The target was a DUF6455 domain-containing protein from Marivita. Its binding site was a mostly helical surface, with hydrophobic side chains set among polar and charged ones.

Target sequence: MSYDSKREAHTQLVLGMADRQGLDLQEMVLRAEISEEQFELAVDRCMGCTQPDACKCLLDSAGPALELPEYCRNGDMFGALKPK

Starting design, an 83-residue minibinder: MTVAEFLRDHPELRRVYQILRREYRRTGSARAFRNLLKFIRFLRLLIATGGREGYDAEELLRMSPDEIARRSEELMREAARAA

Backbone model:
């Protein structure tokens, strides 16, 4: 798997998990609630994850609501973006 | 100024954004999201420079999402060379 293919796969994981946390990252970028740089850093953190297959299985099989897995390296980011 | 605020005042560019948004909403794919980011990056350049030369909204409206993203990157490269 090439670097670009791996990065795309992890981008897909970040987007899928954000969706399950109720986060509309597309609109958040548009409103400057998250920057493109912060999004790319989130992908970089995800590429360092040791459990991407477990994450993908969760996203493929779980219902609409999903607790963030403890191993997710983007937990702090997702927590900060959620409405309080 | 955010991109969201800029698009309120530029209906043709907002329509281009909606082409990319609809494809992302339909697919949920990383490719569609990155096409959105490329266009957003171009819009931020327009905001920063006040420049509108070198793009044609009607041309963009006739393009596919992948073509819009490629054109956005071309326009950003052209602006960098002119600077």
């Amino acid at each position: 798997m090439s670097y670009d293919s791996k990065r795309e796969a992890h981008t897909q994981l970040v987007l899928g998990m954000a969706d399950r946390q109720g986060l509309d990252l597309q609109e958040m970028v548009l409103r400057a609630e998250i920057s493109e740089e912060q999004f790319e850093l989130a992908v970089d953190r995800c590429m360092g994850c040791t459990q991407p297959d477990a994450c993908k299985c969760l996203l493929d099989s779980a219902g609409p609501a999903l607790e963030l897995p403890e191993y997710c390296r983007n937990g702090d980011m997702f927590g900060a973006l959620k409405p309080k | 100024m955010t991109v969201a605020e800029f698009l309120r005042d530029h209906p043709e560019l907002r329509r281009v954004y909606q082409i990319l948004r609809r494809e992302y909403r339909r697919t949920g794919s990383a490719r569609a999201f990155r096409n959105l980011l490329k266009f957003i990056r171009f819009l931020r350049l327009l905001i920063a420079t006040g420049g509108r030369e070198g793009y044609d909204a009607e041309e963009l409206l006739r393009m596919s999402p992948d073509e819009i993203a490629r054109r956005s990157e071309e326009l950003m490269r052209e602006a960098a060379r002119a600077a």

On the target, Leu15, Leu25, Val29, Leu30 and Phe39 supplied the hydrophobic surface, and Thr11, Gln12 and Gln26 offered hydrogen bonds. The acidic residues of the site included Asp24, Glu27, Glu36 and Glu40. The binder met this surface with its N-terminus and first three helices.

All structures and binding outcomes here were computed, and none came from experiment. Each step made one mutation in the running best, initially the starting design, and was compared with it.

## Step 1: V3L

With V3L, in the binder's first helix, predicted affinity fell sharply. Leucine lay against target Leu30 as valine had, but binder Ala4 and Ile40 stopped packing against that residue, and binder Thr2 lost target Arg31. The longer side chain may have kept its neighbors from settling onto the target. Valine stayed.

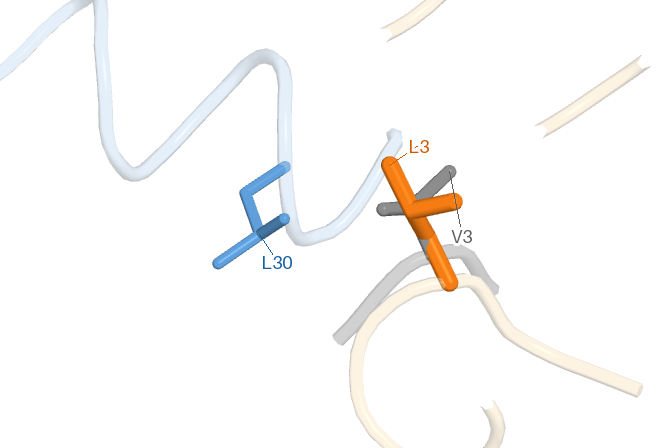
Close-up of V3L, with the old side chain in gray, the new one in orange and target Leu30 in blue. Only one of the repeated predictions is pictured each time, with dashes for its possible hydrogen bonds; the discussion ignores those that don't recur across predictions.

## Step 2: R22D

R22D reversed a charge in helix 2 and was computed to be about neutral. Neither arginine nor aspartate made a lasting contact with the target, which probably explains the tolerance. The mutation was not kept.

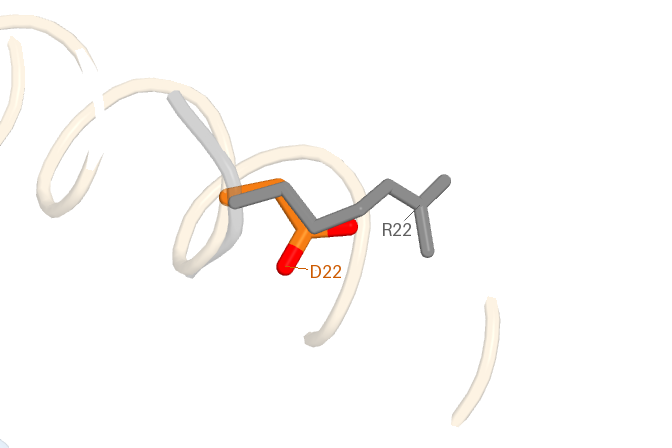
Close-up of R22D, with no target residue near enough to be drawn.

## Step 3: A30T

A30T, in helix 3, made the design far less likely to bind, by the model. Binder Ala30 had rested against target Thr11 and formed a backbone hydrogen bond to target Gln12. The threonine variant could not be placed reliably on the target, so its contacts are unknown, though a branched side chain may have crowded this close approach. It was dropped.

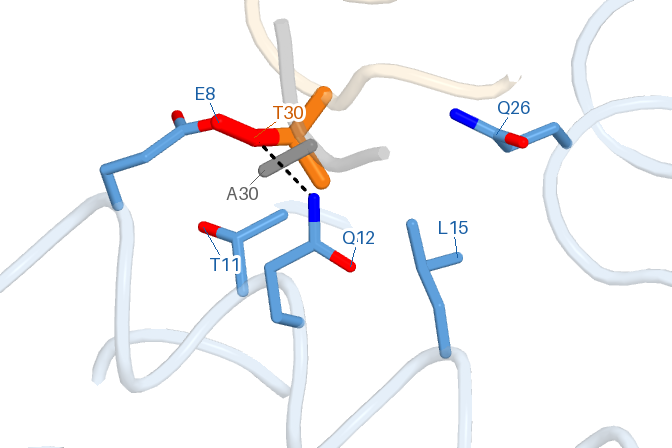
A30T with target Glu8, Thr11, Gln12, Leu15 and Gln26.

## Step 4: A30Y

A30Y was computed to be strongly unfavorable. Tyrosine kept alanine's contact with target Thr11 and reached target Phe39, but the backbone hydrogen bond to target Gln12 disappeared and the binder shifted. Although binder Tyr24 and Phe33 gained contacts, the N-terminus lost interactions with target Leu30 and Arg31. Making room for the ring apparently disturbed another part of the interface, and alanine was retained.

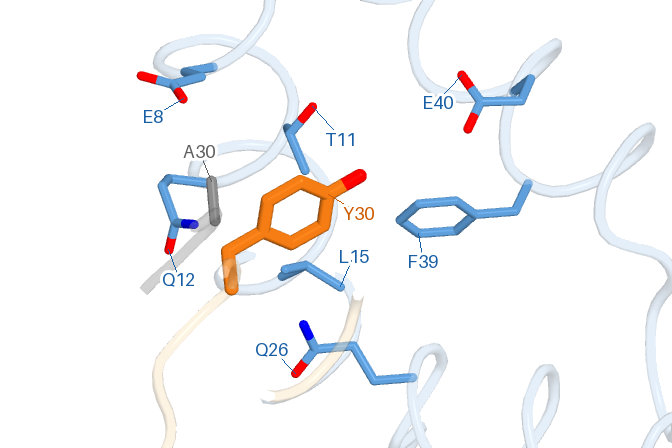
A30Y among target residues including Thr11, Gln12, Leu15 and Phe39.

## Step 5: A30P

Predicted affinity fell steeply with A30P. Proline touched target Glu8, Thr11 and Gln12, but lacked alanine's backbone hydrogen bond to Gln12. Proline has no amide hydrogen to donate and, like threonine and tyrosine, is larger than alanine. Together, these variants suggested that the position needed a small residue that let the backbone come close. The starting design remained the running best.

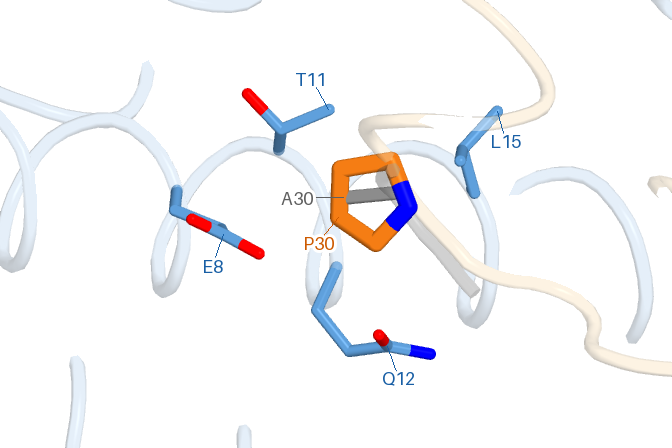
A30P beside target Glu8, Thr11, Gln12 and Leu15.

## Step 6: V3P

With V3P, predicted affinity rose. Proline preserved valine's packing against target Leu30, while binder Leu7 joined in on that residue and binder Thr2 reached target Ala32. A salt bridge from binder Arg25 to target Asp24 was lost. Proline is compact and suits the start of a helix, so it may have steadied this segment where the longer leucine had disrupted it. The variant became the running best.

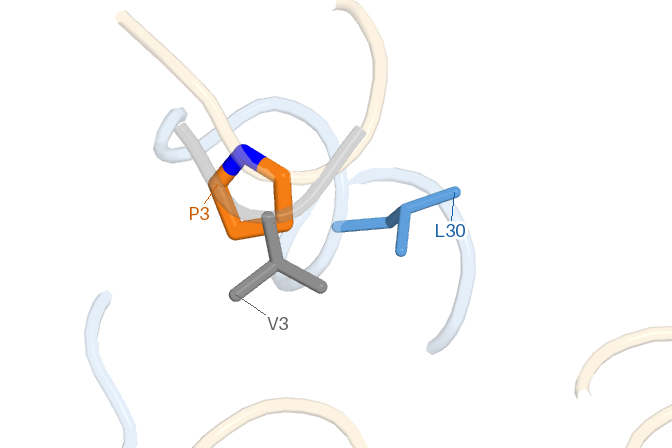
V3P next to target Leu30.

## Step 7: L36R

The L36R variant, altered in helix 3, was expected to be a much weaker binder. Arginine kept leucine's contact with target Gln26 and added salt bridges to target Asp24 and Glu27. Binder Phe33 gained a backbone hydrogen bond to Gln26, but binder Tyr24, Phe33 and Leu37 lost packing against target Gln26, Leu25 and Val29, respectively. The new charge pairs seemingly could not repay the disturbed packing, and the mutation was discarded.

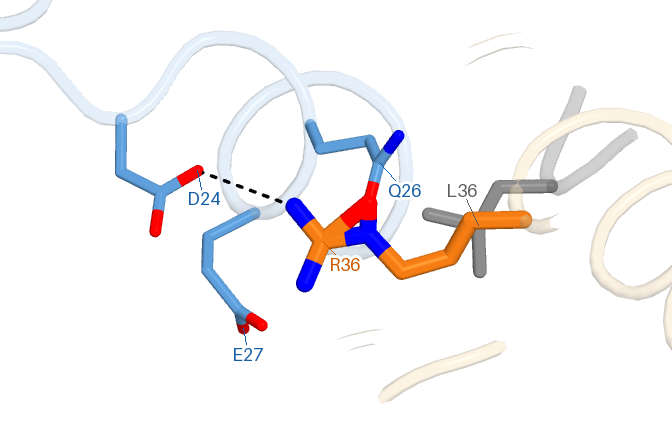
L36R with target Asp24, Gln26 and Glu27.

## Step 8: R21K

R21K, in helix 2, left predicted affinity about where it was. In the running best, binder Arg21 formed salt bridges with target Asp24 and Glu27, hydrogen-bonded to target Gln26, and lay against Gln26 and Glu27. Lysine kept only the Glu27 bridge. Binder Arg25 paired with target Asp24 again, which may have compensated. Arg21 was carried forward.

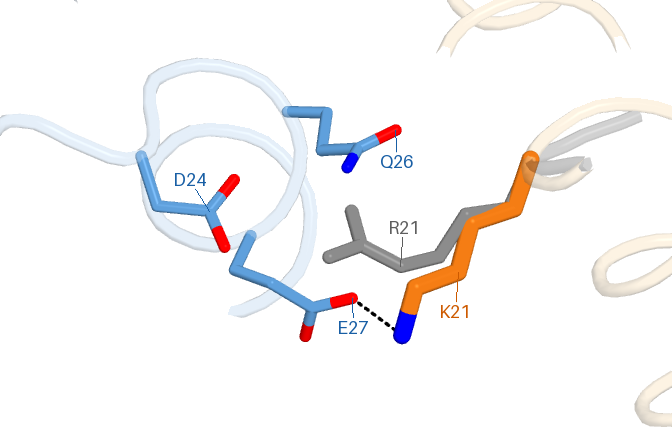
R21K near target Asp24, Gln26 and Glu27.

## Step 9: R34Q

By the model, R34Q in helix 3 left the design about as likely to bind. Arginine had a hydrogen bond to target Thr11 and a salt bridge with target Glu40, but also sat near the positive charge of target Arg7. Glutamine only grazed target Thr11, Phe39 and Glu40. Removing an attraction and a repulsion together may have balanced out. The running best was unchanged.

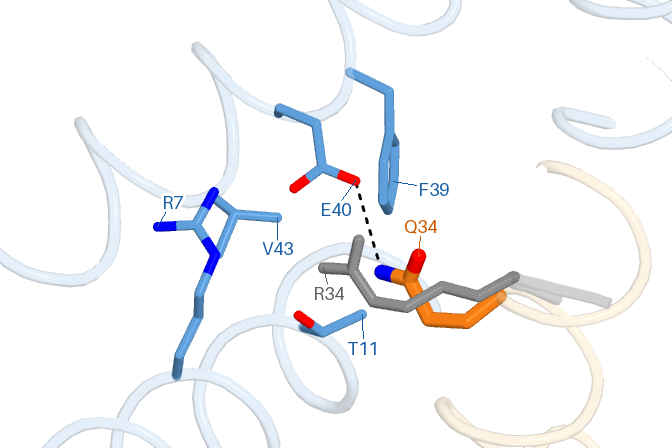
R34Q with target Arg7, Thr11, Phe39, Glu40 and Val43.

## Step 10: L43R

L43R, farther along helix 3, was computed to be unfavorable. Leucine had only brushed target Leu30, whereas arginine formed a salt bridge with target Glu36. Binder Arg25 and Ile40 gained contacts, but binder Ala4 and Leu7 lost their packing against target Arg31 and Leu30, respectively, and binder Tyr17 lost its hydrogen bond to target Glu27. The new bridge may have drawn the binder away from more useful interactions. It was not kept.

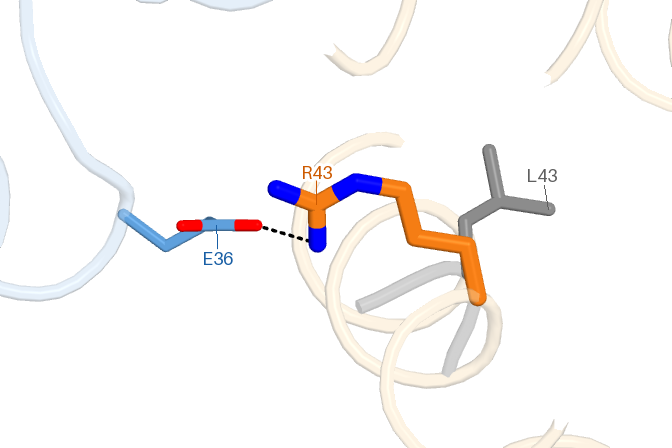
L43R and target Glu36, with the old binder superimposed on the new pose.

## Step 11: L43Y

L43Y brought a large fall in predicted affinity. Tyrosine gave up leucine's light touch on target Leu30 and found no stable partner. Binder Thr2 lost target Arg31 and Ala32, and binder Leu37 lost target Glu36. Both larger, more polar replacements thus cost N-terminal contacts, suggesting that binder Leu43 helped position that segment. Leucine stayed.

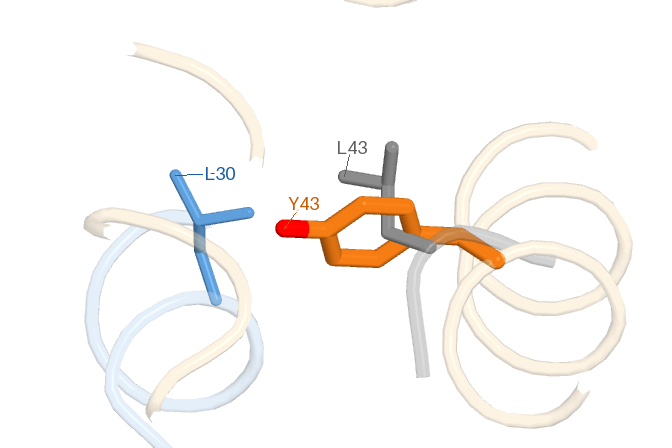
L43Y shown with target Leu30.

## Step 12: R41N

The computed effect of R41N, in helix 3, was negligible. Arginine's salt bridge with target Glu36 became a hydrogen bond from asparagine to the same residue, so a neutral polar partner appeared sufficient. The running best kept arginine.

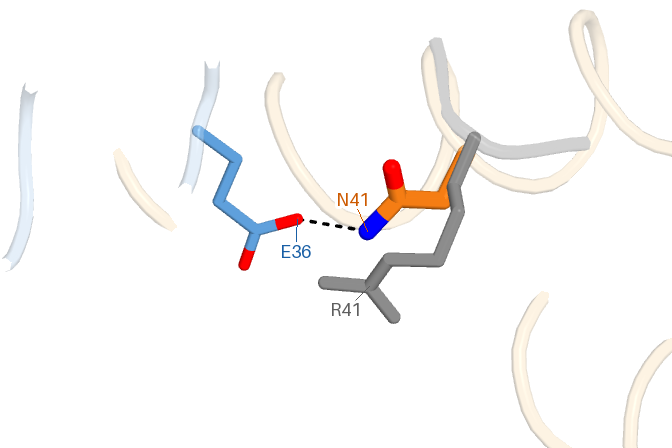
R41N beside target Glu36.

## Step 13: I40L

The I40L variant was expected to bind about as well as the running best. Both isomers packed from helix 3 against target Val29 and Leu30, although with leucine, binder Leu7 lost touch with target Leu30. Hydrophobic bulk probably mattered more here than the position of the branch. Isoleucine was retained.

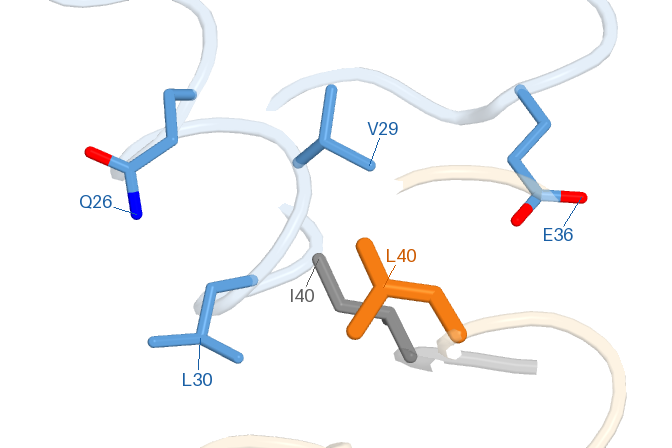
I40L with target Gln26, Val29, Leu30 and Glu36.

## Step 14: E53I

E53I, in a binder loop, was computed to be favorable. Neither glutamate nor isoleucine held a contact with the target, so the contacts do not explain the result. Removing a negative charge from a binder facing an acidic site might have helped, as might a change in the loop's shape. E53I joined V3P in the running best.

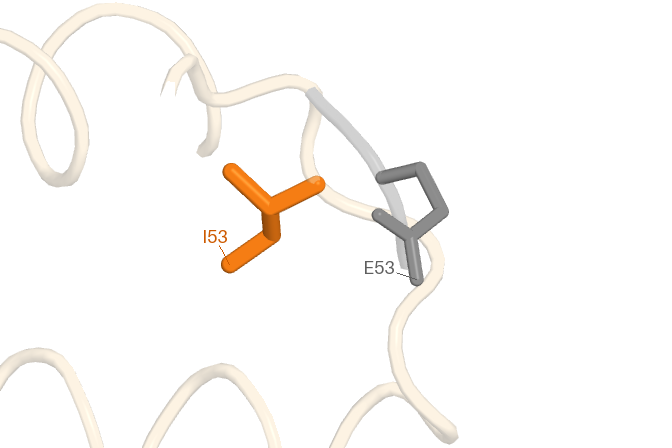
E53I, with the old binder superimposed on the new pose and no target residue close enough to be drawn.

## Step 15: R34F

Predicted affinity was roughly unchanged by R34F. Phenylalanine lay against target Thr11, giving up arginine's hydrogen bond to it, the salt bridge with target Glu40 and the like-charge encounter with target Arg7. Binder Arg44 gained a salt bridge with target Glu36, while helix 3 lost packing against target Leu25 and Val29. As with glutamine, gains and losses may have canceled. The mutation was not carried forward.

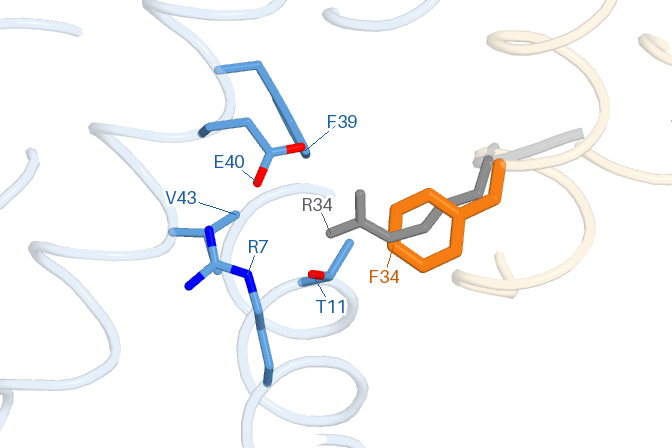
R34F among target Arg7, Thr11, Phe39, Glu40 and Val43.

## Step 16: L36S

L36S made the design more likely to bind, by the model. Leucine had simply rested against target Gln26, while serine kept that contact and added a hydrogen bond. Binder Arg21 gained packing against the same glutamine, and binder Tyr17 lost its hydrogen bond to it. A small hydroxyl side chain plausibly suited this polar residue without the disturbance seen with arginine. The mutation was kept.

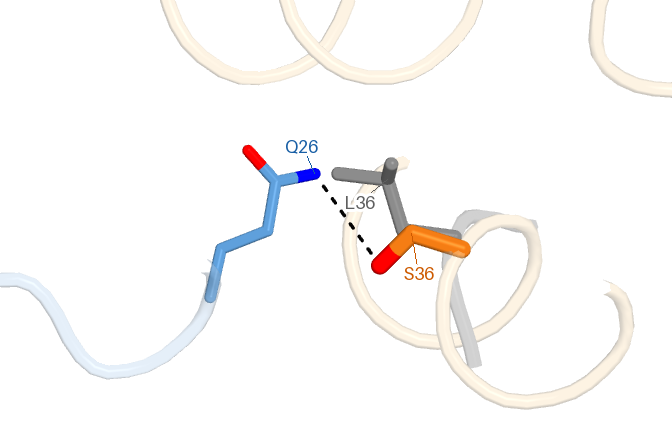
L36S next to target Gln26.

## The overall best design

The best design carried V3P, L36S and E53I. It was expected to be a much stronger binder than the starting design, and its interface was predicted with confidence.

Final sequence: MTPAEFLRDHPELRRVYQILRREYRRTGSARAFRNSLKFIRFLRLLIATGGRIGYDAEELLRMSPDEIARRSEELMREAARAA

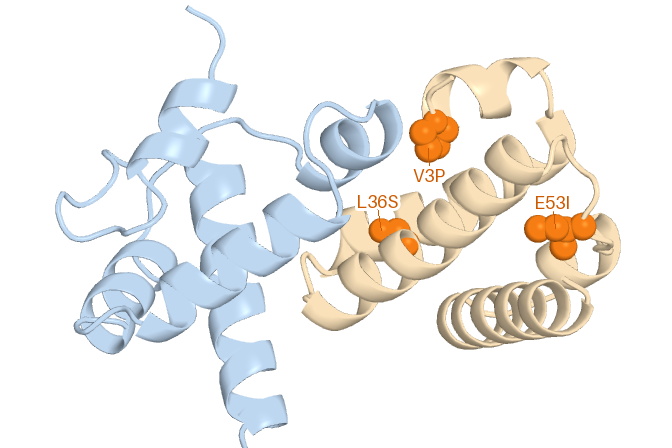
The whole final complex, with the target in pale blue, the binder in pale orange and the side chains changed by V3P, L36S and E53I as orange spheres.

## What the target wants from a binder

The predictions favored hydrophobic cover over two patches. Binder Pro3, Ala4, Leu7, Tyr17 and Ile40 gathered around target Leu30, with Ala4 adding a backbone hydrogen bond. Binder Tyr24, Phe33 and Leu37 together covered target Leu15, Leu25, Val29 and Phe39. Compact proline was preferred at binder position 3, and either isoleucine or leucine served at 40. The other residues in these groups were never varied, so their roles were inferred from contacts alone.

Near the target's glutamines, the predictions favored small binder residues: alanine at 30, with its backbone bonded to target Gln12, and serine at 36, bonded to target Gln26. The binder's charged positions were more forgiving, accepting arginine or lysine at 21, arginine or asparagine at 41, and arginine, glutamine or phenylalanine at 34. Leucine was preferred at 43 and isoleucine at 53, despite little or no direct contact.

The changes to avoid, by the model, were leucine at binder position 3, residues larger than alanine at 30, arginine at 36, and arginine or tyrosine at 43. Added salt bridges to the target's acidic residues did not raise predicted affinity when they came at the expense of existing packing.